# Side-chain replacements in a minibinder against a Myxococcota host attachment protein

Target, a host attachment protein from Myxococcota (possibly a single domain of it): MKRACIAIVDALRARIYTYEQTARDGAGATGALREVTDLVNPGRRGHDLYSTTKPGIKRSSPGGGTTDDHRDAHVDELDRRFARQVIAEIDRIAREQGYDRVLIVASPAMLGELRGVAGSLRRPELEVDYIARDLAQLTSPQIHDHLAQLRLVAPRRAVSAAG

Starting minibinder, 83 residues: MKLTEEMKEEVREIYEQTGGYKGFNEKVAARELVELLAYDELKEQGKDYNSSESVKEIYKELKNKYFSAYYDEIKELYDELKA

Computed backbone of the complex, before any changes:
């Protein structure tokens, strides 16, 4: 793979990268993975989607069952809305920058949501692949190393301050 | 501390790959370079970012050290590339 738009997604955020293979010093192909967009799930902006359920405060609600059923449906809708936002941004980048290859790397839960809303990416000129990996909490060079280990991208080039 | 030629080339490549995106500037380019420097320094020390909170803190300190050391020169180079 020489050029691609690569999205690294979980339920909290999406990190969207450009990937370009380079040939430097003739030692073999290396890749450059650069983060160009960072999207935060609006339903997770407060870092506690379930803040109305205050653990350890009280459980004196005798008429209410647990909040799990309503919480699950609400979380799914918020995650679906986020997945639409992520797909729209991938589509925009691919069109504006002329990528014909997209790689979507997501936690299993988000991958299902992303597949379900990815209709705009179903074009004959665009090749889309999905990878079930939860990498969004890693550093960018760790993400690159993981993708290279999977043989999806060329390895990154080490950079040293010491010369 | 001075940028090496390898580090300057990395800044040029960051600019070539991302310089057309809204919100990309010299601060973003500096953060990307220092992230690479800090990560490779951890690896040279035999440390893994994910192994403990103390290693994650060392990584943050390295990023801050390298950002402080190189930002002005990165900005100067980035401004020349934009011109």

The site spanned two parts of the target. The binder's first helix and the following loop lay against strands bearing target Thr18, Arg34 and Val36, beside helical Gln97. Its second helix and the next loop met target Thr139 to Gln142 and the loop from Arg156 to Ala161. Acidic binder residues faced several of the target's arginines.

All structures and binding outcomes here were predicted by computation, not measured. Each design was made from, and compared with, the best one so far, called the parent. Replacements always refer to the binder.

## Design 1: E35L/Y59W

In the binder's second helix, Glu35 hydrogen-bonded to the backbone of target Ser140 and rested on Pro141. In its third, Tyr59 lay against target Thr139.

The design ranked worse and was set aside. Leucine and tryptophan kept the packing, but leucine's side chain cannot hydrogen-bond. Losing the link to target Ser140 was a plausible cost, although the larger ring may also have contributed.

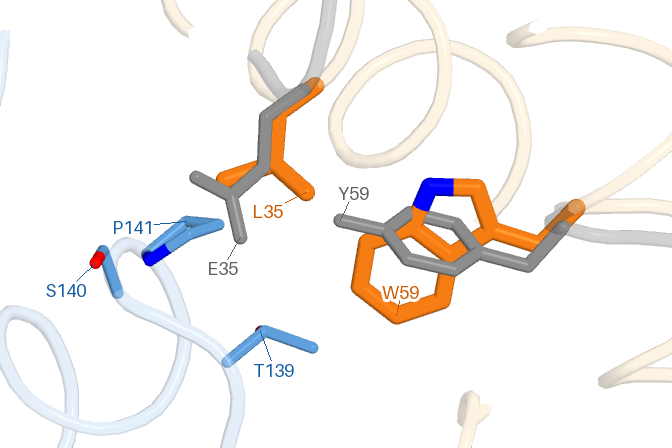
E35L/Y59W beside target Thr139, Ser140 and Pro141, with old side chains gray, new ones orange and target residues blue. Here and below, any dashes link polar atoms that lie close in one sampled model; the description keeps to bonds found in a majority of the models.

## Design 2: L37V/N50S

Binder Leu37, in the second helix, covered target Val159, Ser160 and Ala161. Asn50, in a binder loop, only grazed target Leu138 and Gln142.

This pair ranked better and became the parent. Valine retained target Val159 and Ala161, while serine formed a hydrogen bond to target Gln142. Binder Thr4 and Glu6 also gained hydrogen bonds to the backbone of target Ser160. The smaller residue at 37 may have let that loop settle closer, but its effect was not separated from the serine's.

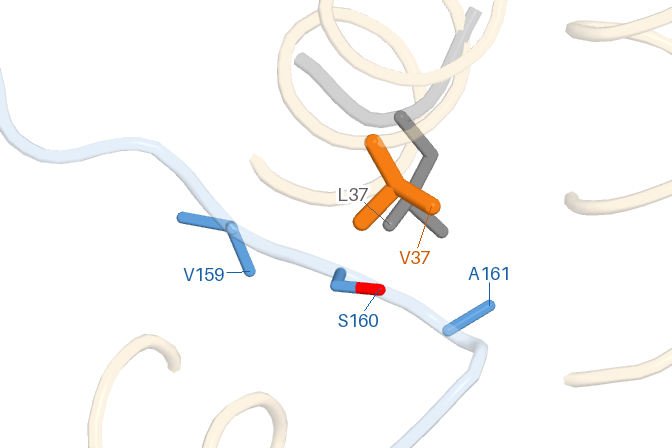
L37V beside target Val159, Ser160 and Ala161.

## Design 3: Q17E

From the first helix, binder Gln17 hydrogen-bonded to target Thr18 and Arg34 and to the backbone of Thr18 and Ala32. It also packed against target Glu20.

The replacement ranked far worse. Glutamate formed a salt bridge with target Arg34 but lost the rest of the network. An amide both donates and accepts hydrogen bonds, whereas a carboxylate only accepts, so the donor was probably worth more than the new charge pair.

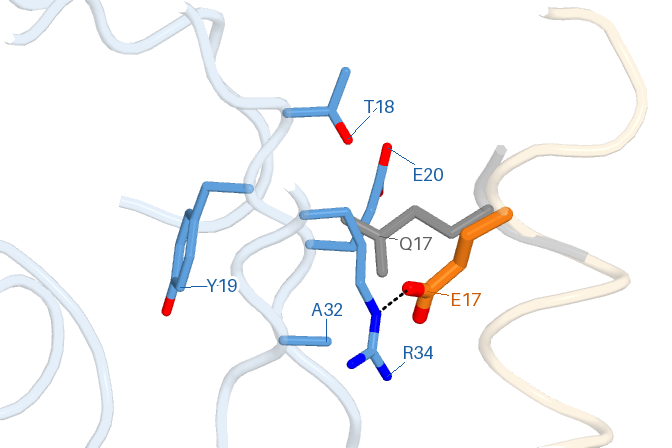
Q17E among target Thr18, Glu20, Ala32 and Arg34.

## Design 4: Y49H

Tyr49, in a binder loop, leaned on target Thr139 and Gln142.

With histidine the design ranked about the same, and the parent was kept. The smaller ring left target Thr139 but added a hydrogen bond to Gln142, while binder Glu35 lost its bond to target Ser140. Gains and losses seemed to cancel.

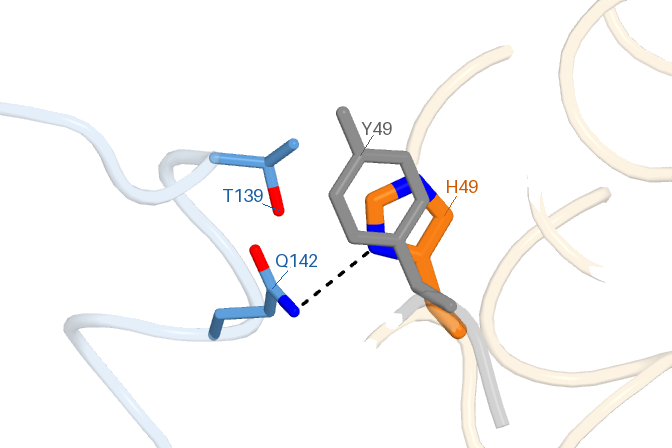
Y49H next to target Thr139 and Gln142.

## Design 5: Y21R/Y70L

Binder Tyr21, in the loop after the first helix, packed against target Thr18, Val36, Ile93 and Gln97. Tyr70, in the binder's third helix, brushed target Ala161.

The result ranked far worse. Neither new side chain held a lasting contact, and binder Gln17 lost its hydrogen bond to target Arg34. Charged arginine probably suited the partly hydrophobic patch poorly, though Y70L was not tested alone.

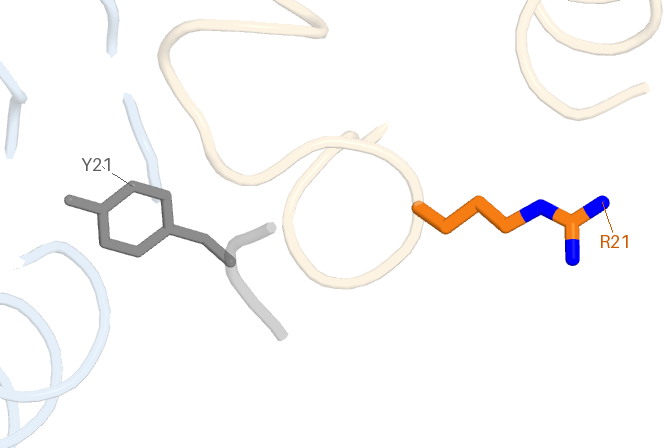
Y21R, with the old binder laid onto the new pose and no target residue near enough to draw.

## Design 6: E32P/Y59K

Binder Glu32, in the second helix, sat near the like charge of target Glu35. Binder Tyr59 rested on target Thr139.

The design ranked far worse, and no reliable complex was predicted. Proline can disrupt a helix, and lysine removes an aromatic surface. Either could have outweighed any relief of charge repulsion.

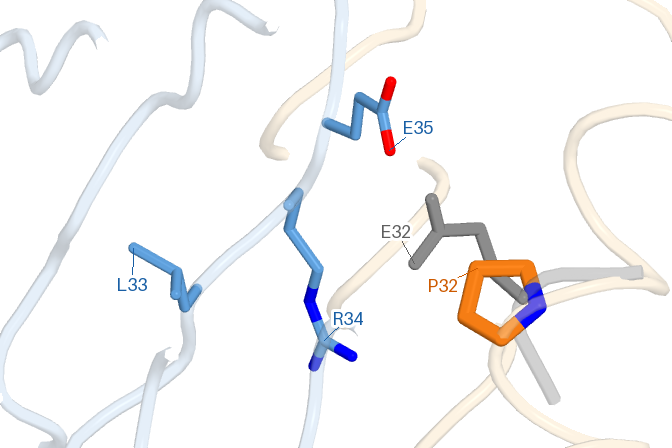
E32P near target Leu33, Arg34 and Glu35, with the variant laid onto the parent's pose.

## Design 7: E6M/T18Q

Both positions lay in the binder's first helix. Glu6 touched target Val159 and hydrogen-bonded to the Ser160 backbone, while binder Thr18 packed against target Arg34 and Val36.

Together the replacements ranked worse. Methionine only skimmed the target loop. Glutamine reached the backbone of target Glu35 but left Val36, and binder Tyr21 lost target Ile93. The new hydrogen bond apparently did not repay these losses.

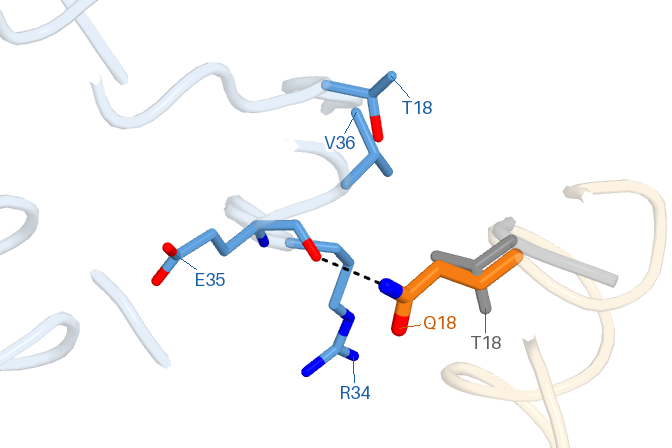
T18Q beside target Thr18, Arg34, Glu35 and Val36.

## Design 8: Y21S

This replacement acted alone on the binder tyrosine that covered target Thr18, Val36, Ile93 and Gln97.

Serine ranked far worse and made no persistent contact with the target. Being small and polar, it probably left the patch uncovered. The arginine of design 5 had lost the same contacts, suggesting a need for nonpolar surface here.

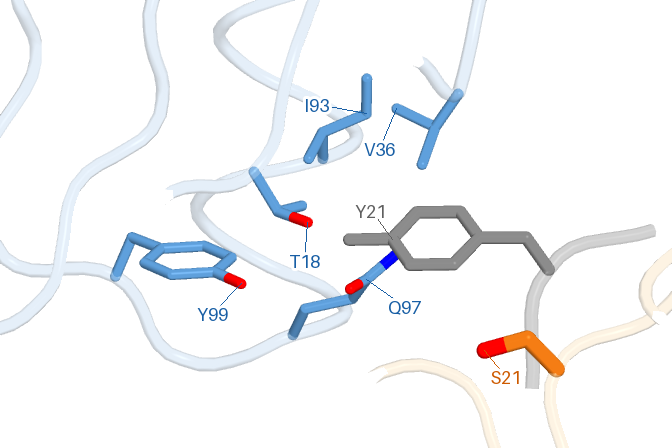
Y21S facing target Thr18, Val36, Ile93 and Gln97.

## Design 9: I14E

Ile14, in the binder's first helix, lay against target Arg34.

The design ranked worse. Glutamate still touched the arginine but formed no salt bridge, and binder Thr4 and Met7 lost target Ala161. An arginine offers a hydrocarbon stem as well as a charge, and isoleucine was probably the better partner for it here.

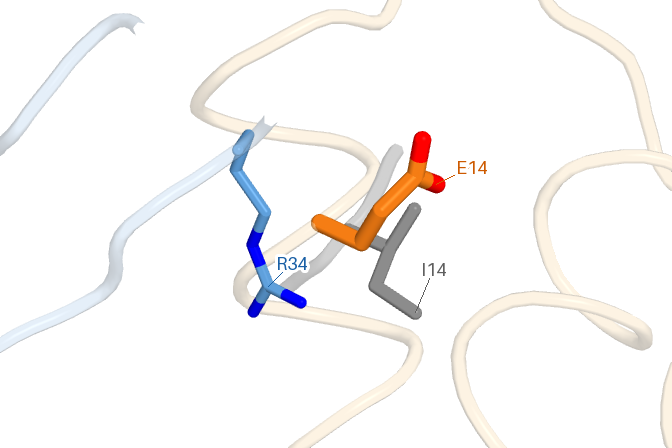
I14E against target Arg34.

## Design 10: Q17F/V37A

Binder Gln17 held its hydrogen-bond network with target Thr18, Ala32 and Arg34. Binder Val37 packed against target Val159 and Ala161.

This combination ranked far worse and gave no dependable pose. Phenylalanine cannot reproduce the amide's bonds, and alanine offers less packing surface. Design 3 made position 17 the likelier cause, without clearing the alanine.

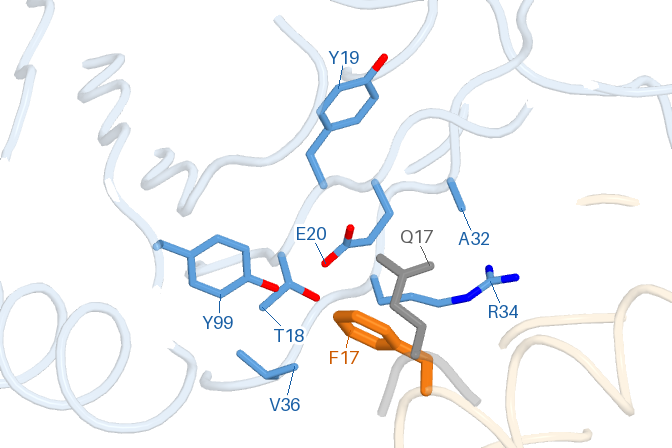
Q17F among target Thr18, Glu20, Ala32 and Arg34.

## Design 11: Y21V

The parent still carried binder Tyr21 against target Thr18, Val36, Ile93 and Gln97.

Valine ranked far better, and this design became the parent. It touched only target Val36 and Gln97, so the contacts alone did not explain the gain. Unlike serine or arginine, valine is hydrophobic, and it may have covered the patch while fitting more easily than tyrosine.

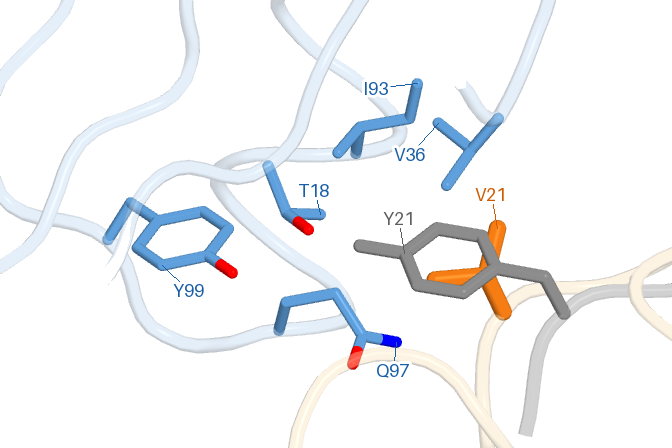
Y21V facing target Thr18, Val36, Ile93 and Gln97.

## Design 12: E32M/K43T

Binder Glu32 now packed against target Arg34 and Glu35 and hydrogen-bonded to the latter's backbone, despite their like charges. Further along the second helix, binder Lys43 sat near the positive target Arg156.

The design ranked far worse, and the binder shifted. Methionine kept only target Arg34, threonine made no stable contact, and binder Val21 left target Gln97. Both charge conflicts were gone, but losing the backbone hydrogen bond, or placing helix-disfavoring threonine at 43, may have cost more.

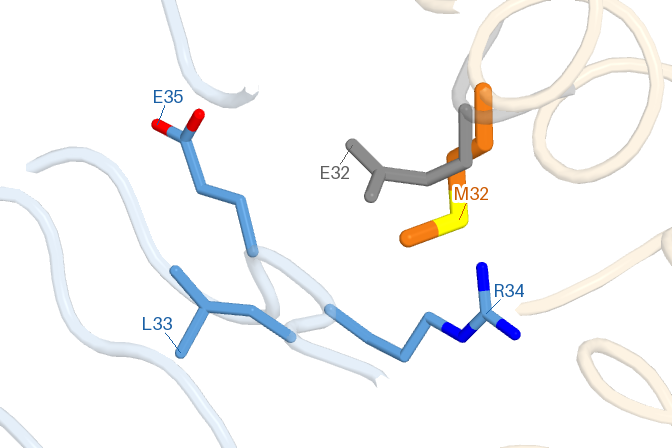
E32M beside target Leu33, Arg34 and Glu35.

## Design 13: E32N/Y59F

The replacements fell on binder Glu32, bonded to the backbone of target Glu35, and binder Tyr59, resting on target Thr139.

The pair ranked better and was carried forward. Asparagine preserved the packing and hydrogen bond without the negative charge, and phenylalanine stayed on target Thr139. The binder's backbone gained hydrogen bonds from Gln17 to target Gln97 and from Lys22 to target Arg92 and Glu96, although binder Gln17 lost its bond to target Arg34. Reduced repulsion was a reasonable explanation, but Y59F could have shared the credit.

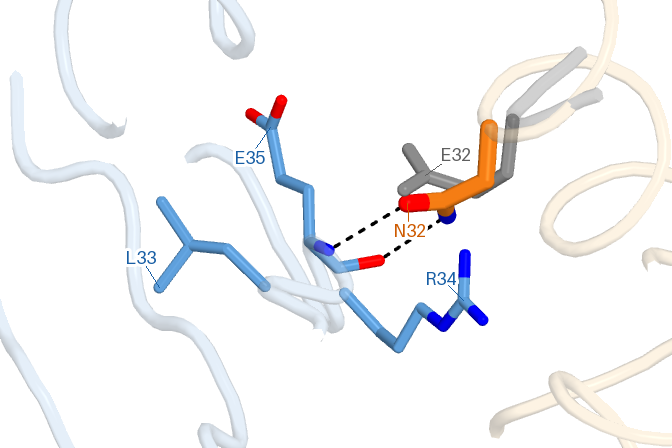
E32N beside target Leu33, Arg34 and Glu35.

## Design 14: N32H/E35K

Binder Asn32 was bonded to the backbone of target Glu35. The binder's own Glu35, although near that acid, formed a salt bridge with target Arg15, hydrogen-bonded to Ser140 and packed against Pro141.

The design ranked far worse, with no credible pose. Lysine would set a positive charge against target Arg15, and histidine might not fit where asparagine did. Their effects could not be separated.

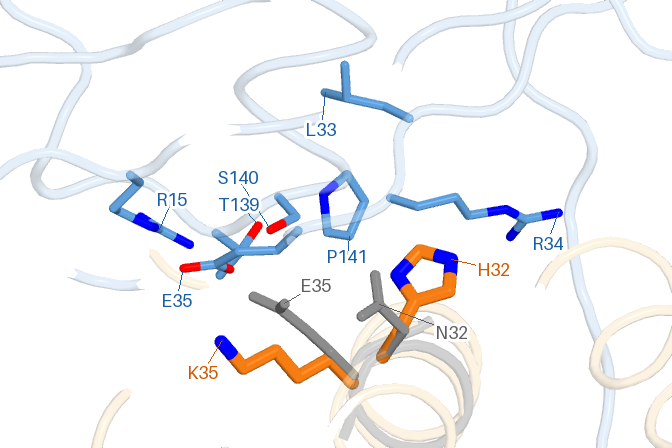
N32H/E35K near target Arg15, Arg34, Glu35 and Ser140, with the variant laid onto the parent's pose.

## Design 15: G20D/Y39R

Gly20, in a binder loop, lightly touched target Glu96 and Gln97. Binder Tyr39, in the second helix, spread across target Thr139, Pro141, Gln142 and Arg156.

This pair ranked far worse, and the prediction found no trustworthy arrangement. Each replacement risked repulsion, aspartate from target Glu96 and arginine from target Arg156. The loop's glycine and the aromatic packing were also removed.

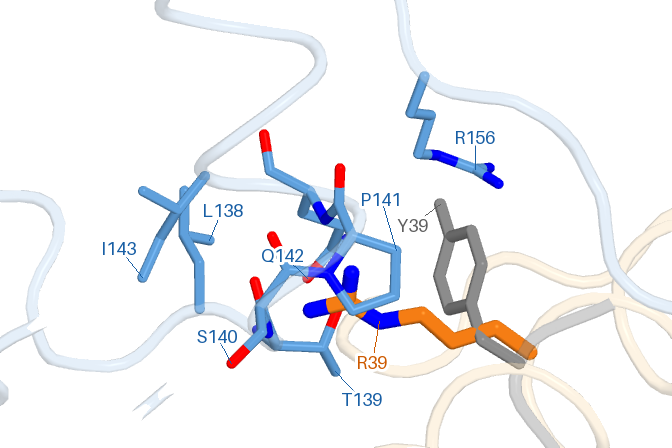
Y39R near target Thr139, Pro141, Gln142 and Arg156, with the variant laid onto the parent's pose.

## Design 16: Y39K

Binder Tyr39, lying over target Thr139, Pro141, Gln142 and Arg156, was next replaced on its own.

Lysine ranked far worse. It packed only against target Pro141 and brought its charge near Arg156, while binder Ser50 lost its bond to target Gln142. A broad, neutral ring seemed to suit this surface much better than a flexible cation.

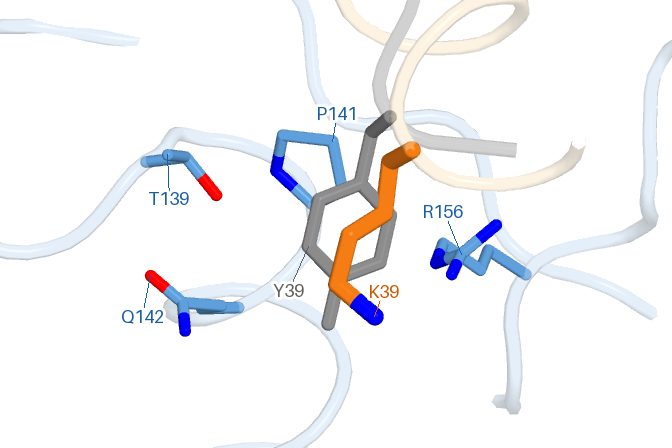
Y39K among target Thr139, Pro141, Gln142 and Arg156.

## Design 17: N32E/V37L

These replacements restored two starting residues. Binder Asn32 had contacted target Arg34 and Glu35, and binder Val37 had contacted target Val159 and Ala161.

The double reversion ranked worse. Glutamate kept the backbone hydrogen bond but revived the repulsion from target Glu35. Leucine regained target Ser160, yet binder Thr4 and Met7 lost target Ala161. This agreed with designs 2 and 13, again without isolating either position.

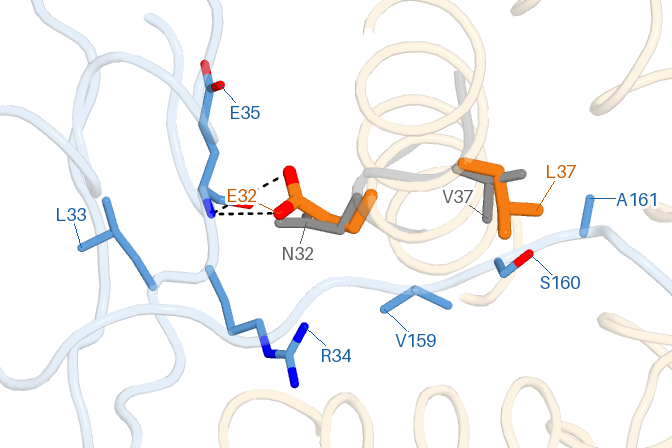
N32E/V37L beside target Arg34, Glu35, Val159, Ser160 and Ala161.

## Design 18: E6S

In this parent, binder Glu6 made only glancing contact with target Ala158, Val159 and Ser160.

Serine ranked about level, so the parent stood. It just brushed target Val159, suggesting that the position now contributed little.

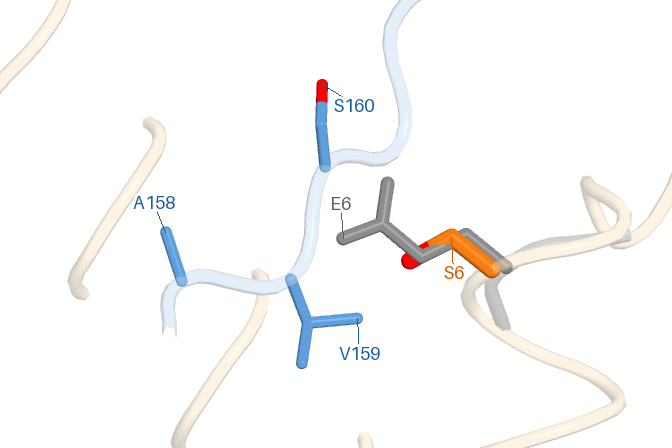
E6S near target Ala158, Val159 and Ser160.

## The resulting design

Design 13 was the best overall. It carried Y21V/E32N/L37V/N50S/Y59F, ranked far better than the start and had a confidently predicted interface.

Final sequence: MKLTEEMKEEVREIYEQTGGVKGFNEKVAARNLVELVAYDELKEQGKDYSSSESVKEIFKELKNKYFSAYYDEIKELYDELKA

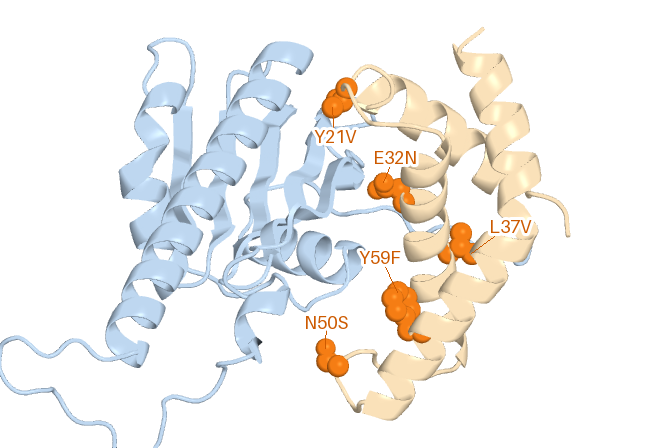
The final complex, with the target pale blue, the binder pale orange and side chains that differ from the start as orange spheres.

## What the predictions favored

Along the target's strands, the predictions favored an amide at binder position 17, able to donate hydrogen bonds to the backbone, and nonpolar isoleucine at 14 against target Arg34. Glutamate did worse at both, despite the nearby arginine. Position 21, facing target Val36 and Gln97, did best with a compact hydrophobic residue and poorly with a small polar one.

Around target Pro141, the favored binder had an aromatic ring at 39 and glutamate at 35, paired with target Arg15 and Ser140. Designs with a positive charge at either position ranked far worse. Binder Glu10, Glu13 and Asp40 supplied salt bridges to target Arg34, Arg157 and Arg156, though they were never varied.

On evidence from paired replacements only, the predictions also favored a neutral hydrogen-bonding residue at binder position 32, valine at 37, serine at 50 and phenylalanine at 59. Positions 6 and 49 each tolerated a smaller polar residue. Overall, the models favored snug nonpolar packing and preserved backbone hydrogen bonds, and they disfavored giving up either for a new charge.